The surface covered by the binder lay on a bacterial four-helix bundle protein and comprised its amino terminus, its first helix and a helix late in the chain, where aliphatic and charged side chains mingled. Every structure was computed, as was every verdict on whether binding rose, fell or held; nothing was measured.

Target sequence: MFIAYEIAKELIVSLRPIVPAIKRHDADLADQLRRAAQSVLLNLGEGKKFANGNRRKHYEIAQGSANEVKAALDAAEAWGWLEVRGAEWALVDRLLAVLWKLTHAPSIQQLAPRKRP

Starting nanobody, numbered sequentially along the chain: QVQLQESGGGLVQAGGSLRLSCAASGNTFNIFLTGWYRQAPGKERELVASITRSGSTNYADSVKGRFTISRDNAKNTVYLQMNSLKPEDTAVYYCAALSVQDITGDDDYPKGFTYWGQGTQVTVSS

The two are predicted to dock like this:
Amino acid sequence: MFIAYEIAKELIVSLRPIVPAIKRHDADLADQLRRAAQSVLLNLGEGKKFANGNRRKHYEIAQGSANEVKAALDAAEAWGWLEVRGAEWALVDRLLAVLWKLTHAPSIQQLAPRKRP
Amino acid sequence: QVQLQESGGGLVQAGGSLRLSCAASGNTFNIFLTGWYRQAPGKERELVASITRSGSTNYADSVKGRFTISRDNAKNTVYLQMNSLKPEDTAVYYCAALSVQDITGDDDYPKGFTYWGQGTQVTVSS
């Protein structure tokens, strides 16, 4: 089981009611949130298939996209557009923790400097 | 905060089938993974099958092709369909659930589960 990938999938599921709730107030923020969540999943899937620096590159993009998900949720909450925190907050928190480990694992860091495309 | 109730265990002849049910109640919104463990007398508890909220499954090699895990999100229930049962499948079967907050960040598999049921006996006679 690729735990980061499964967390990213569950995050998207948890965002199903959140994206429309945000869209009623700010369609651009809702679209940004949706795209960022999809980007996490797609980059985790692609990174898993590679060895060397391409794996690290995709995992770092996934990490940036997960940070963007967190920021979009923070913004929507700060505007008062979200009523109650649900599972999405815990999922993005755990996703960021797992992504930090994936991007700072000794094997991943060694892949980038040792191999040529 | 989450209670798990197993049902469907019993006595069955070799080659037979049983379906176990695990009903979850309480604050189930944070459950990431639900699974079935079994423990035979004198043996360690082993993971049999697991399923995520979105339906991704995992099976022990010893049950692949014979057991199927599934879920009904509307009922907060996870099922284990056990076909082609063997005497070696005799054990107490436990439902277990992992909360999102308890995910350890390992790349491959979670190290443990947050909530446990009380178990249901499955006995397969020859």

Each design was built on and compared with the baseline, the best binder up to that point. Replacements were always in the nanobody, and the residues they touched belonged to the target.

In Ser54Ala/Asp107Tyr/Tyr109Arg, the original CDR2 serine had hydrogen-bonded to Glu10, while in CDR3 Asp107 had paired backbones with Ile3 and Tyr109 had rested on Met1. Next to the baseline, the variant was predicted to bind worse. Ala54 kept only the backbone bond, Tyr107 merely packed on Ile3, and Arg109 found no steady partner, so lost hydrogen bonds and packing probably contributed.

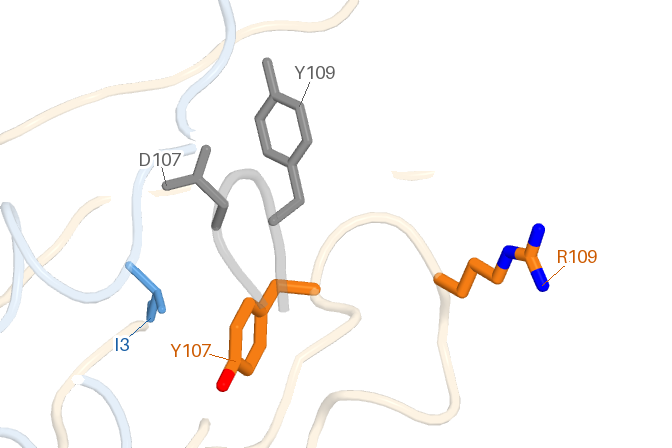
Asp107Tyr and Tyr109Arg near target Ile3, with old side chains gray (superimposed here), new ones orange and target residues blue. In every panel, a dashed line is a polar contact in that particular model; the description keeps to bonds found in a majority of the models.

Asn30Pro/Ile103Tyr/Pro110Leu replaced a CDR3 isoleucine that packed on Ile7 and bonded through its backbone to Arg94. Asn30 in CDR1 had grazed Ala87, and Pro110 had grazed Met1 and Ile3. The mutant was expected to bind far less avidly. It could not be placed reliably; tyrosine may have been too large, or proline may have distorted CDR1.

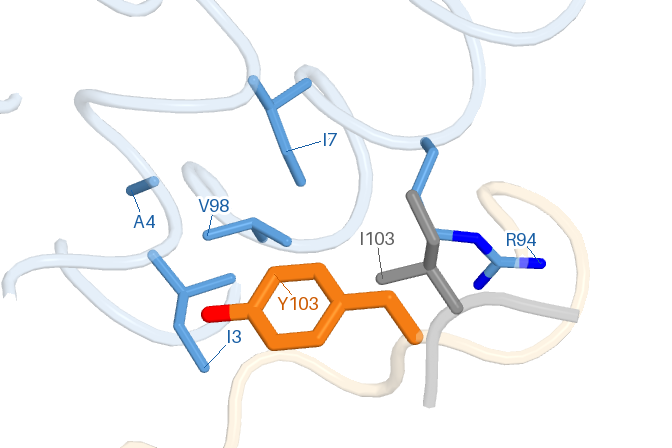
Ile103Tyr with target Ile3, Ile7, Arg94 and Val98.

Thr104Pro/Gly105Leu/Pro110Val altered CDR3, where Thr104 had lacked a steady partner, Gly105 had brushed Val98 and Lys101, and Pro110 had brushed Met1 and Ile3. Predicted affinity was raised, and this design became the baseline. Leu105 packed on Arg94, Ala97 and Val98, plausibly covering nonpolar surface that glycine could not. Pro104 and Val110 made no steady contact but might have reshaped the loop.

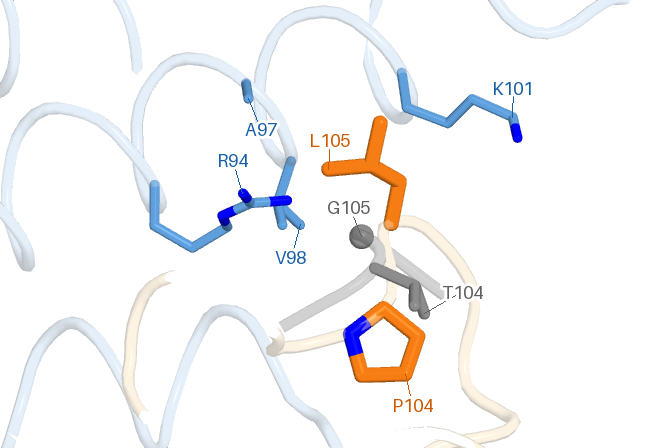
Gly105Leu and Thr104Pro with target Arg94, Ala97, Val98 and Lys101.

Leu33Ile/Val100Asp/Leu105Phe changed that new leucine, a CDR3 valine lying on Ala90, Leu91 and Arg94, and CDR1 Leu33, which skimmed Met1. The variant was thought to be much less able to bind. No dependable complex emerged. Burying a carboxylate against Ala90 and Leu91 would be costly, although the bulk of Phe105 could also have mattered.

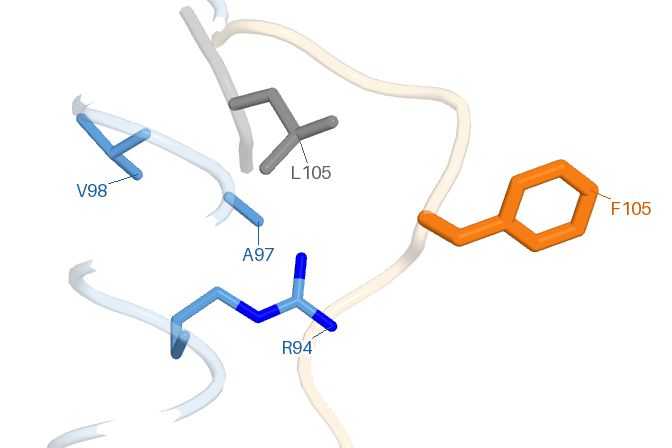
Leu105Phe on the baseline pose, with target Arg94, Ala97 and Val98.

Phe32Asn/Asn58Glu/Asp107Ser removed a CDR1 ring that spanned Ile3, Glu6, Ile7 and Glu10. Asn58 in CDR2 had only approached Met1, and Asp107 both Met1 and Ile3. Per the model, the replacements probably lowered affinity sharply. The binding arrangement became uncertain, perhaps because a small amide could not cover the first helix as the ring had.

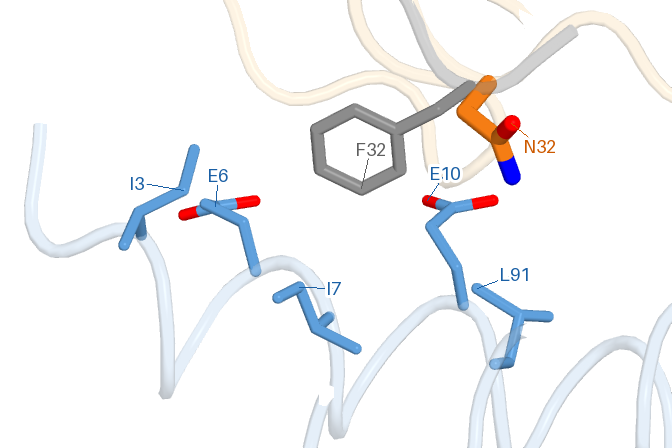
Phe32Asn on the baseline pose, with target Ile3, Glu6, Ile7 and Glu10.

Arg53Asn/Gln101Ala shortened two peripheral side chains: Arg53 in CDR2 had lightly touched Glu10, and Gln101 in CDR3 Ala90 and Arg94. This made for an essentially unchanged binder in the prediction, and the baseline stood. The Ala101 backbone bonded to Arg94 and the binder's Thr52 settled against Glu10, yet these contacts brought no evident net benefit.

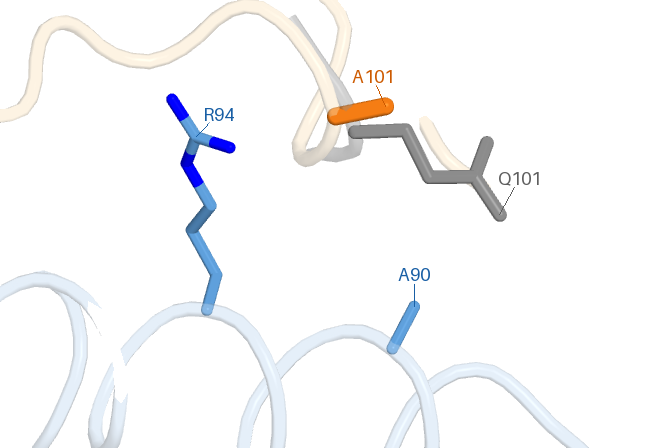
Gln101Ala with target Ala90 and Arg94.

Leu105Gly/Asp107Glu withdrew the leucine from Arg94, Ala97 and Val98 and lengthened an aspartate that grazed Met1 and Ile3. Next to the baseline, modelled binding was worse. Glycine only skimmed the helix, and Glu107 just reached Arg114. The loss supported a role for leucine packing, though the second replacement prevented firm attribution.

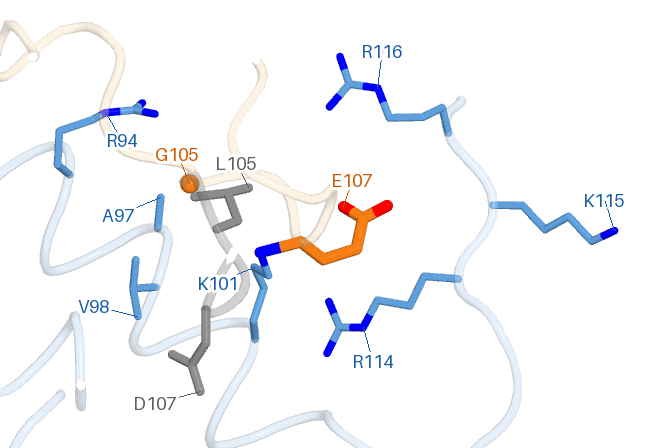
Leu105Gly and Asp107Glu with target Arg94, Ala97, Val98 and Arg114.

Val100Trp/Leu105His/Tyr109Lys replaced the valine on Ala90, Leu91 and Arg94, the leucine on Arg94, Ala97 and Val98, and the tyrosine on Met1. The mutant was expected to bind much less avidly than the baseline. Its position was unresolved; tryptophan may have crowded the helix while histidine and lysine suited nonpolar partners poorly.

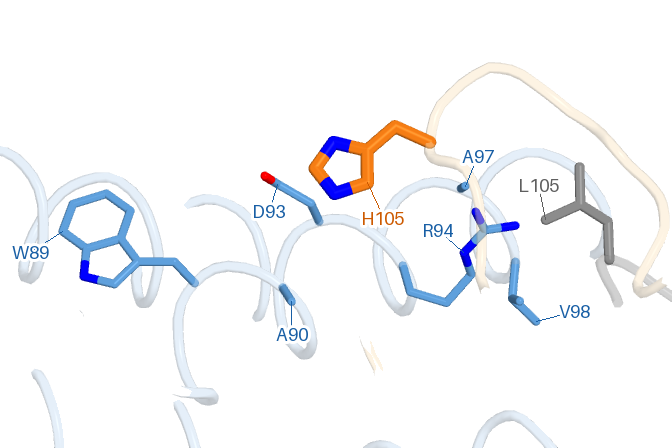
Leu105His on the baseline pose, with target Asp93, Arg94, Ala97 and Val98.

In Phe29Leu/Ser54Met/Pro104Arg, the CDR1 phenylalanine had brushed Ala87, the serine had bonded to Glu10, and the proline had lacked steady contact. Computed affinity was greatly lowered. Met54 packed on Glu10 and Val13 but retained only the backbone bond, and neither Leu29 nor Arg104 engaged steadily. Ile103 also lost its packing on Arg94, and Tyr109 on Met1, suggesting that CDR3 had shifted.

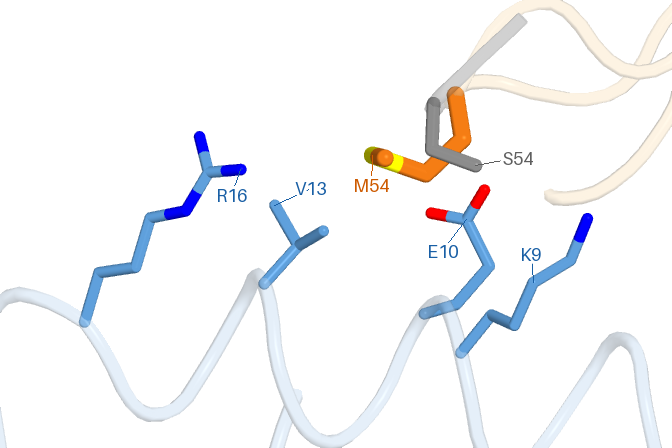
Ser54Met with target Lys9, Glu10, Val13 and Arg16.

Phe32Met/Leu105Ser/Tyr109Ser exchanged the ring on the first helix, the leucine on Arg94, Ala97 and Val98, and the tyrosine on Met1. The variant was predicted to be far less able to bind. No trustworthy placement was found, presumably because hydrophobic coverage shrank at several separate sites together.

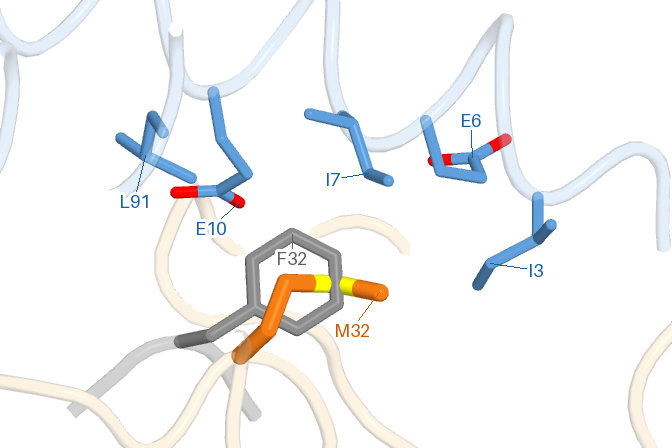
Phe32Met with target Ile3, Glu6, Ile7, Glu10 and Leu91.

Arg53Asn/Val100Ile changed the arginine bordering Glu10 and the valine on Ala90, Leu91 and Arg94. Per the model, the pair probably boosted affinity, and both replacements were carried forward. Ile100 packed on Ala90 and Leu91, Asn53 stayed marginal, and Thr52 again met Glu10. Since Arg53Asn had brought no gain alongside Gln101Ala, a fuller fit by the slightly larger isoleucine was the likelier, though unproven, cause.

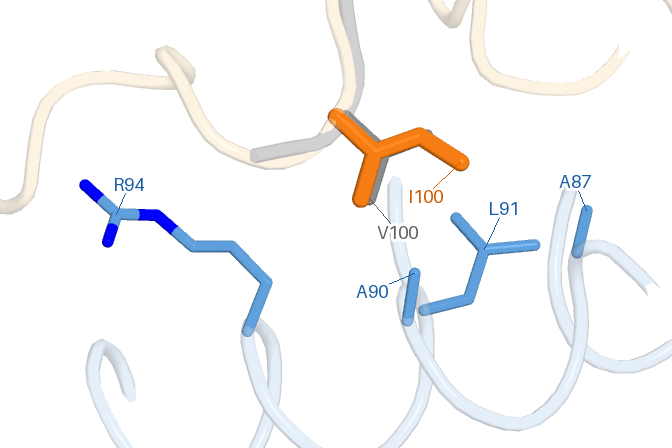
Val100Ile with target Ala87, Ala90, Leu91 and Arg94.

Phe29Val/Phe32Asp/Asp107Glu replaced the ring grazing Ala87, the ring across Ile3, Glu6, Ile7 and Glu10, and an aspartate by then without steady contact. The combination made for a far worse predicted binder. The complex was poorly defined, and Asp32 would plausibly have both forfeited packing and been repelled by the two glutamates.

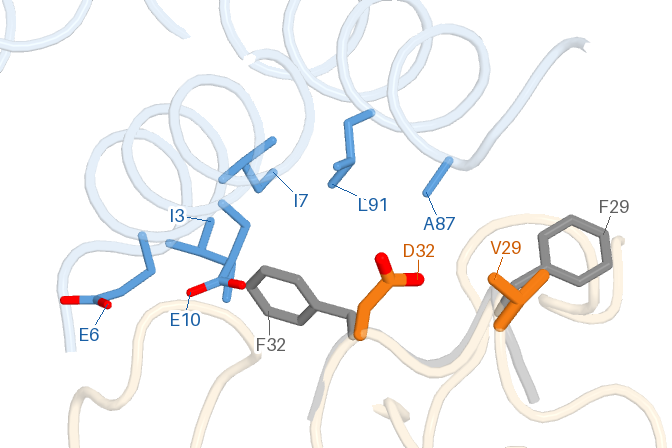
Phe32Asp and Phe29Val on the baseline pose, with target Glu6, Ile7, Glu10 and Ala87.

Phe32Leu/Ser54Gly altered two partners of Glu10, the ring that packed over it and the serine that bonded to it. Next to the baseline, the variant bound far worse in the calculation. It adopted no reliable orientation. Leucine preserved hydrophobicity, so the flat aromatic shape, the serine hydroxyl or both appeared to matter.

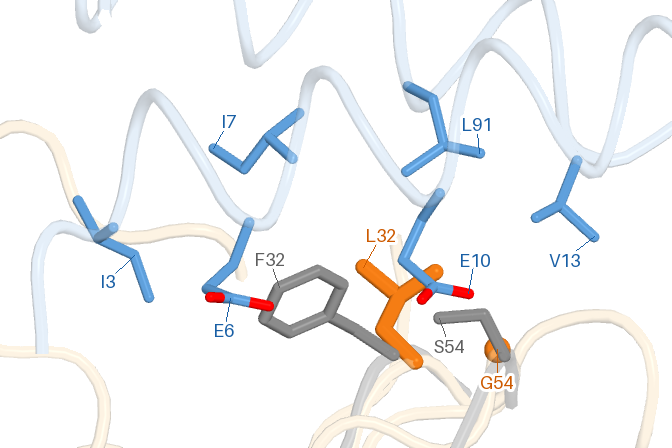
Phe32Leu and Ser54Gly on the baseline pose, with target Glu6, Ile7, Glu10 and Val13.

Ser54Asn/Ile103Trp/Leu105Glu changed the serine at Glu10, the isoleucine bridging Ile3, Ile7 and Arg94, and the leucine covering Arg94, Ala97, Val98 and Lys101. The mutant was expected to bind far less avidly. Its contacts could not be established. Tryptophan, like tyrosine earlier, may not have fitted between the helices, and glutamate probably suited Ala97 and Val98 badly despite the basic residues nearby.

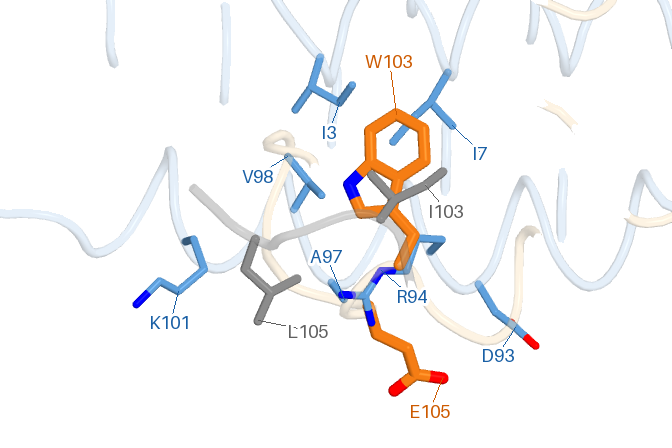
Ile103Trp and Leu105Glu on the baseline pose, with target Ile3, Ile7, Arg94 and Val98.

Phe29Ser/Gln101Ala/Gly112Asn involved the margins: Phe29 had grazed Ala87, Gln101 had grazed Arg94, and Gly112 in CDR3 had no steady partner. Modelled affinity was raised, making this the baseline. Ser29 still only brushed Ala87, Asn112 remained free, and Tyr109 left Met1. Ala101 formed its backbone bond to Arg94, but that bond had earlier come without benefit, so the contacts did not explain the gain.

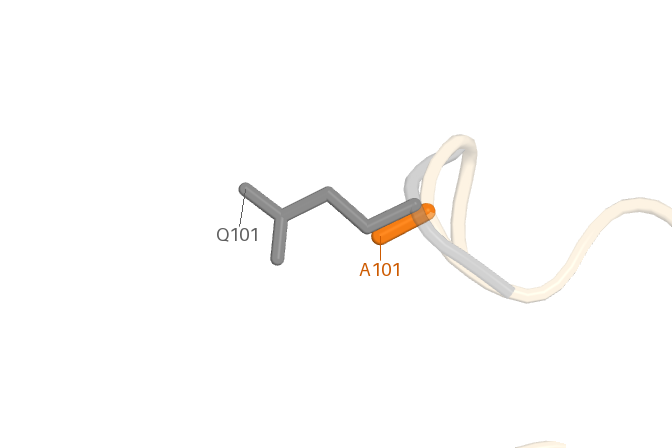
Gln101Ala, with no target residue near enough to be drawn.

Pro104Arg/Asp108Leu replaced a proline now skimming Ile3, Arg94 and Val98, and a CDR3 aspartate resting on Met1. The variant was thought to be much less able to bind. Leu108 paired backbones with Ile3, Tyr109 packed on Met1 and Phe2, and Val110 on Ile3. However, Arg104 found no steady partner and the binder's Asp106 lost its packing and salt bridge with Lys101. The loop had apparently traded away a more valuable grip.

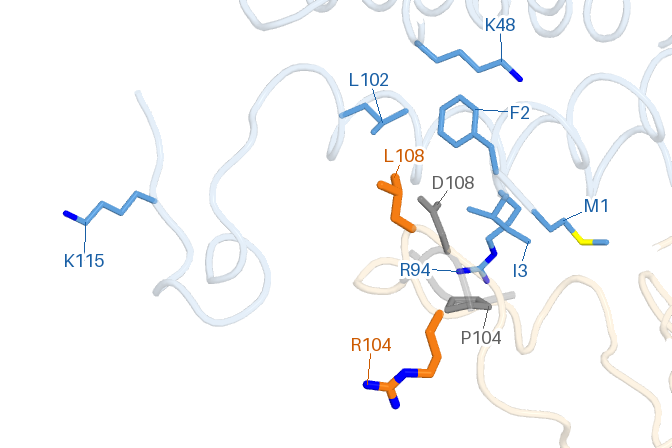
Asp108Leu and Pro104Arg with target Met1, Phe2, Ile3 and Arg94.

Ser54Glu/Ile103Ser/Asp107Leu changed the serine bonded to Glu10, the isoleucine on Ile3, Ile7 and Arg94, and an aspartate grazing Ile3. Per the model, affinity probably fell steeply. No credible complex remained; Glu54 would have faced a like charge, and Ser103 was probably too small and polar to bridge the helices.

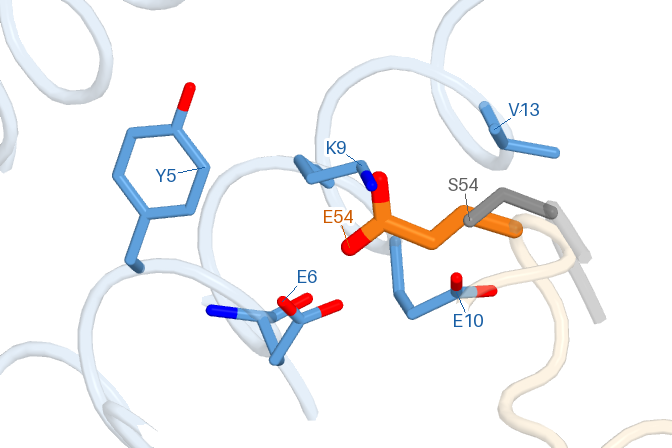
Ser54Glu on the baseline pose, with target Glu6, Lys9, Glu10 and Val13.

The best design therefore carried Phe29Ser/Arg53Asn/Val100Ile/Gln101Ala/Thr104Pro/Gly105Leu/Pro110Val/Gly112Asn. It was predicted to bind far better than the starting nanobody, through a confidently modelled interface.

Final sequence: QVQLQESGGGLVQAGGSLRLSCAASGNTSNIFLTGWYRQAPGKERELVASITNSGSTNYADSVKGRFTISRDNAKNTVYLQMNSLKPEDTAVYYCAALSIADIPLDDDYVKNFTYWGQGTQVTVSS

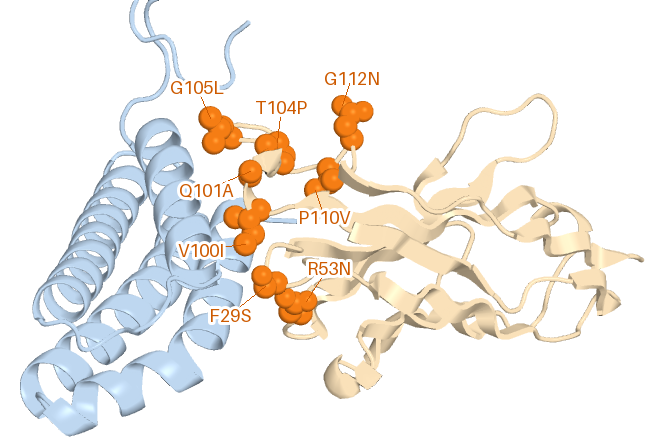
The final complex, with the target pale blue, the binder pale orange and side chains differing from the start as orange spheres.

Although replacements were never tested singly, the predictions favored a consistent arrangement. On the target's first helix, this meant the aromatic Phe32 over Glu6, Ile7 and Glu10, with small hydroxyl side chains alongside: Thr52 and Ser54 bonding to Glu10, and Ser56 to Glu6 and Lys9. In CDR3 it meant medium-sized aliphatic residues, with Ile100 on Ala90 and Leu91, Ile103 across Ile3 and Ile7, and Leu105 on Ala97 and Val98, all also leaning on Arg94. Backbone bonds from Ala101 and Ile103 to Arg94, the Asp106 salt bridge to Lys101, and Leu33 and Asp108 against Met1 completed the interface.

The predictions disfavored designs that replaced Phe32 or Ser54, particularly with acids facing the target's glutamates, that put aromatic, polar or charged side chains at binder positions 100, 103 or 105, or that exchanged Pro104 for arginine. They favored preserving the contacts on both helices over adding packing at the target's amino terminus.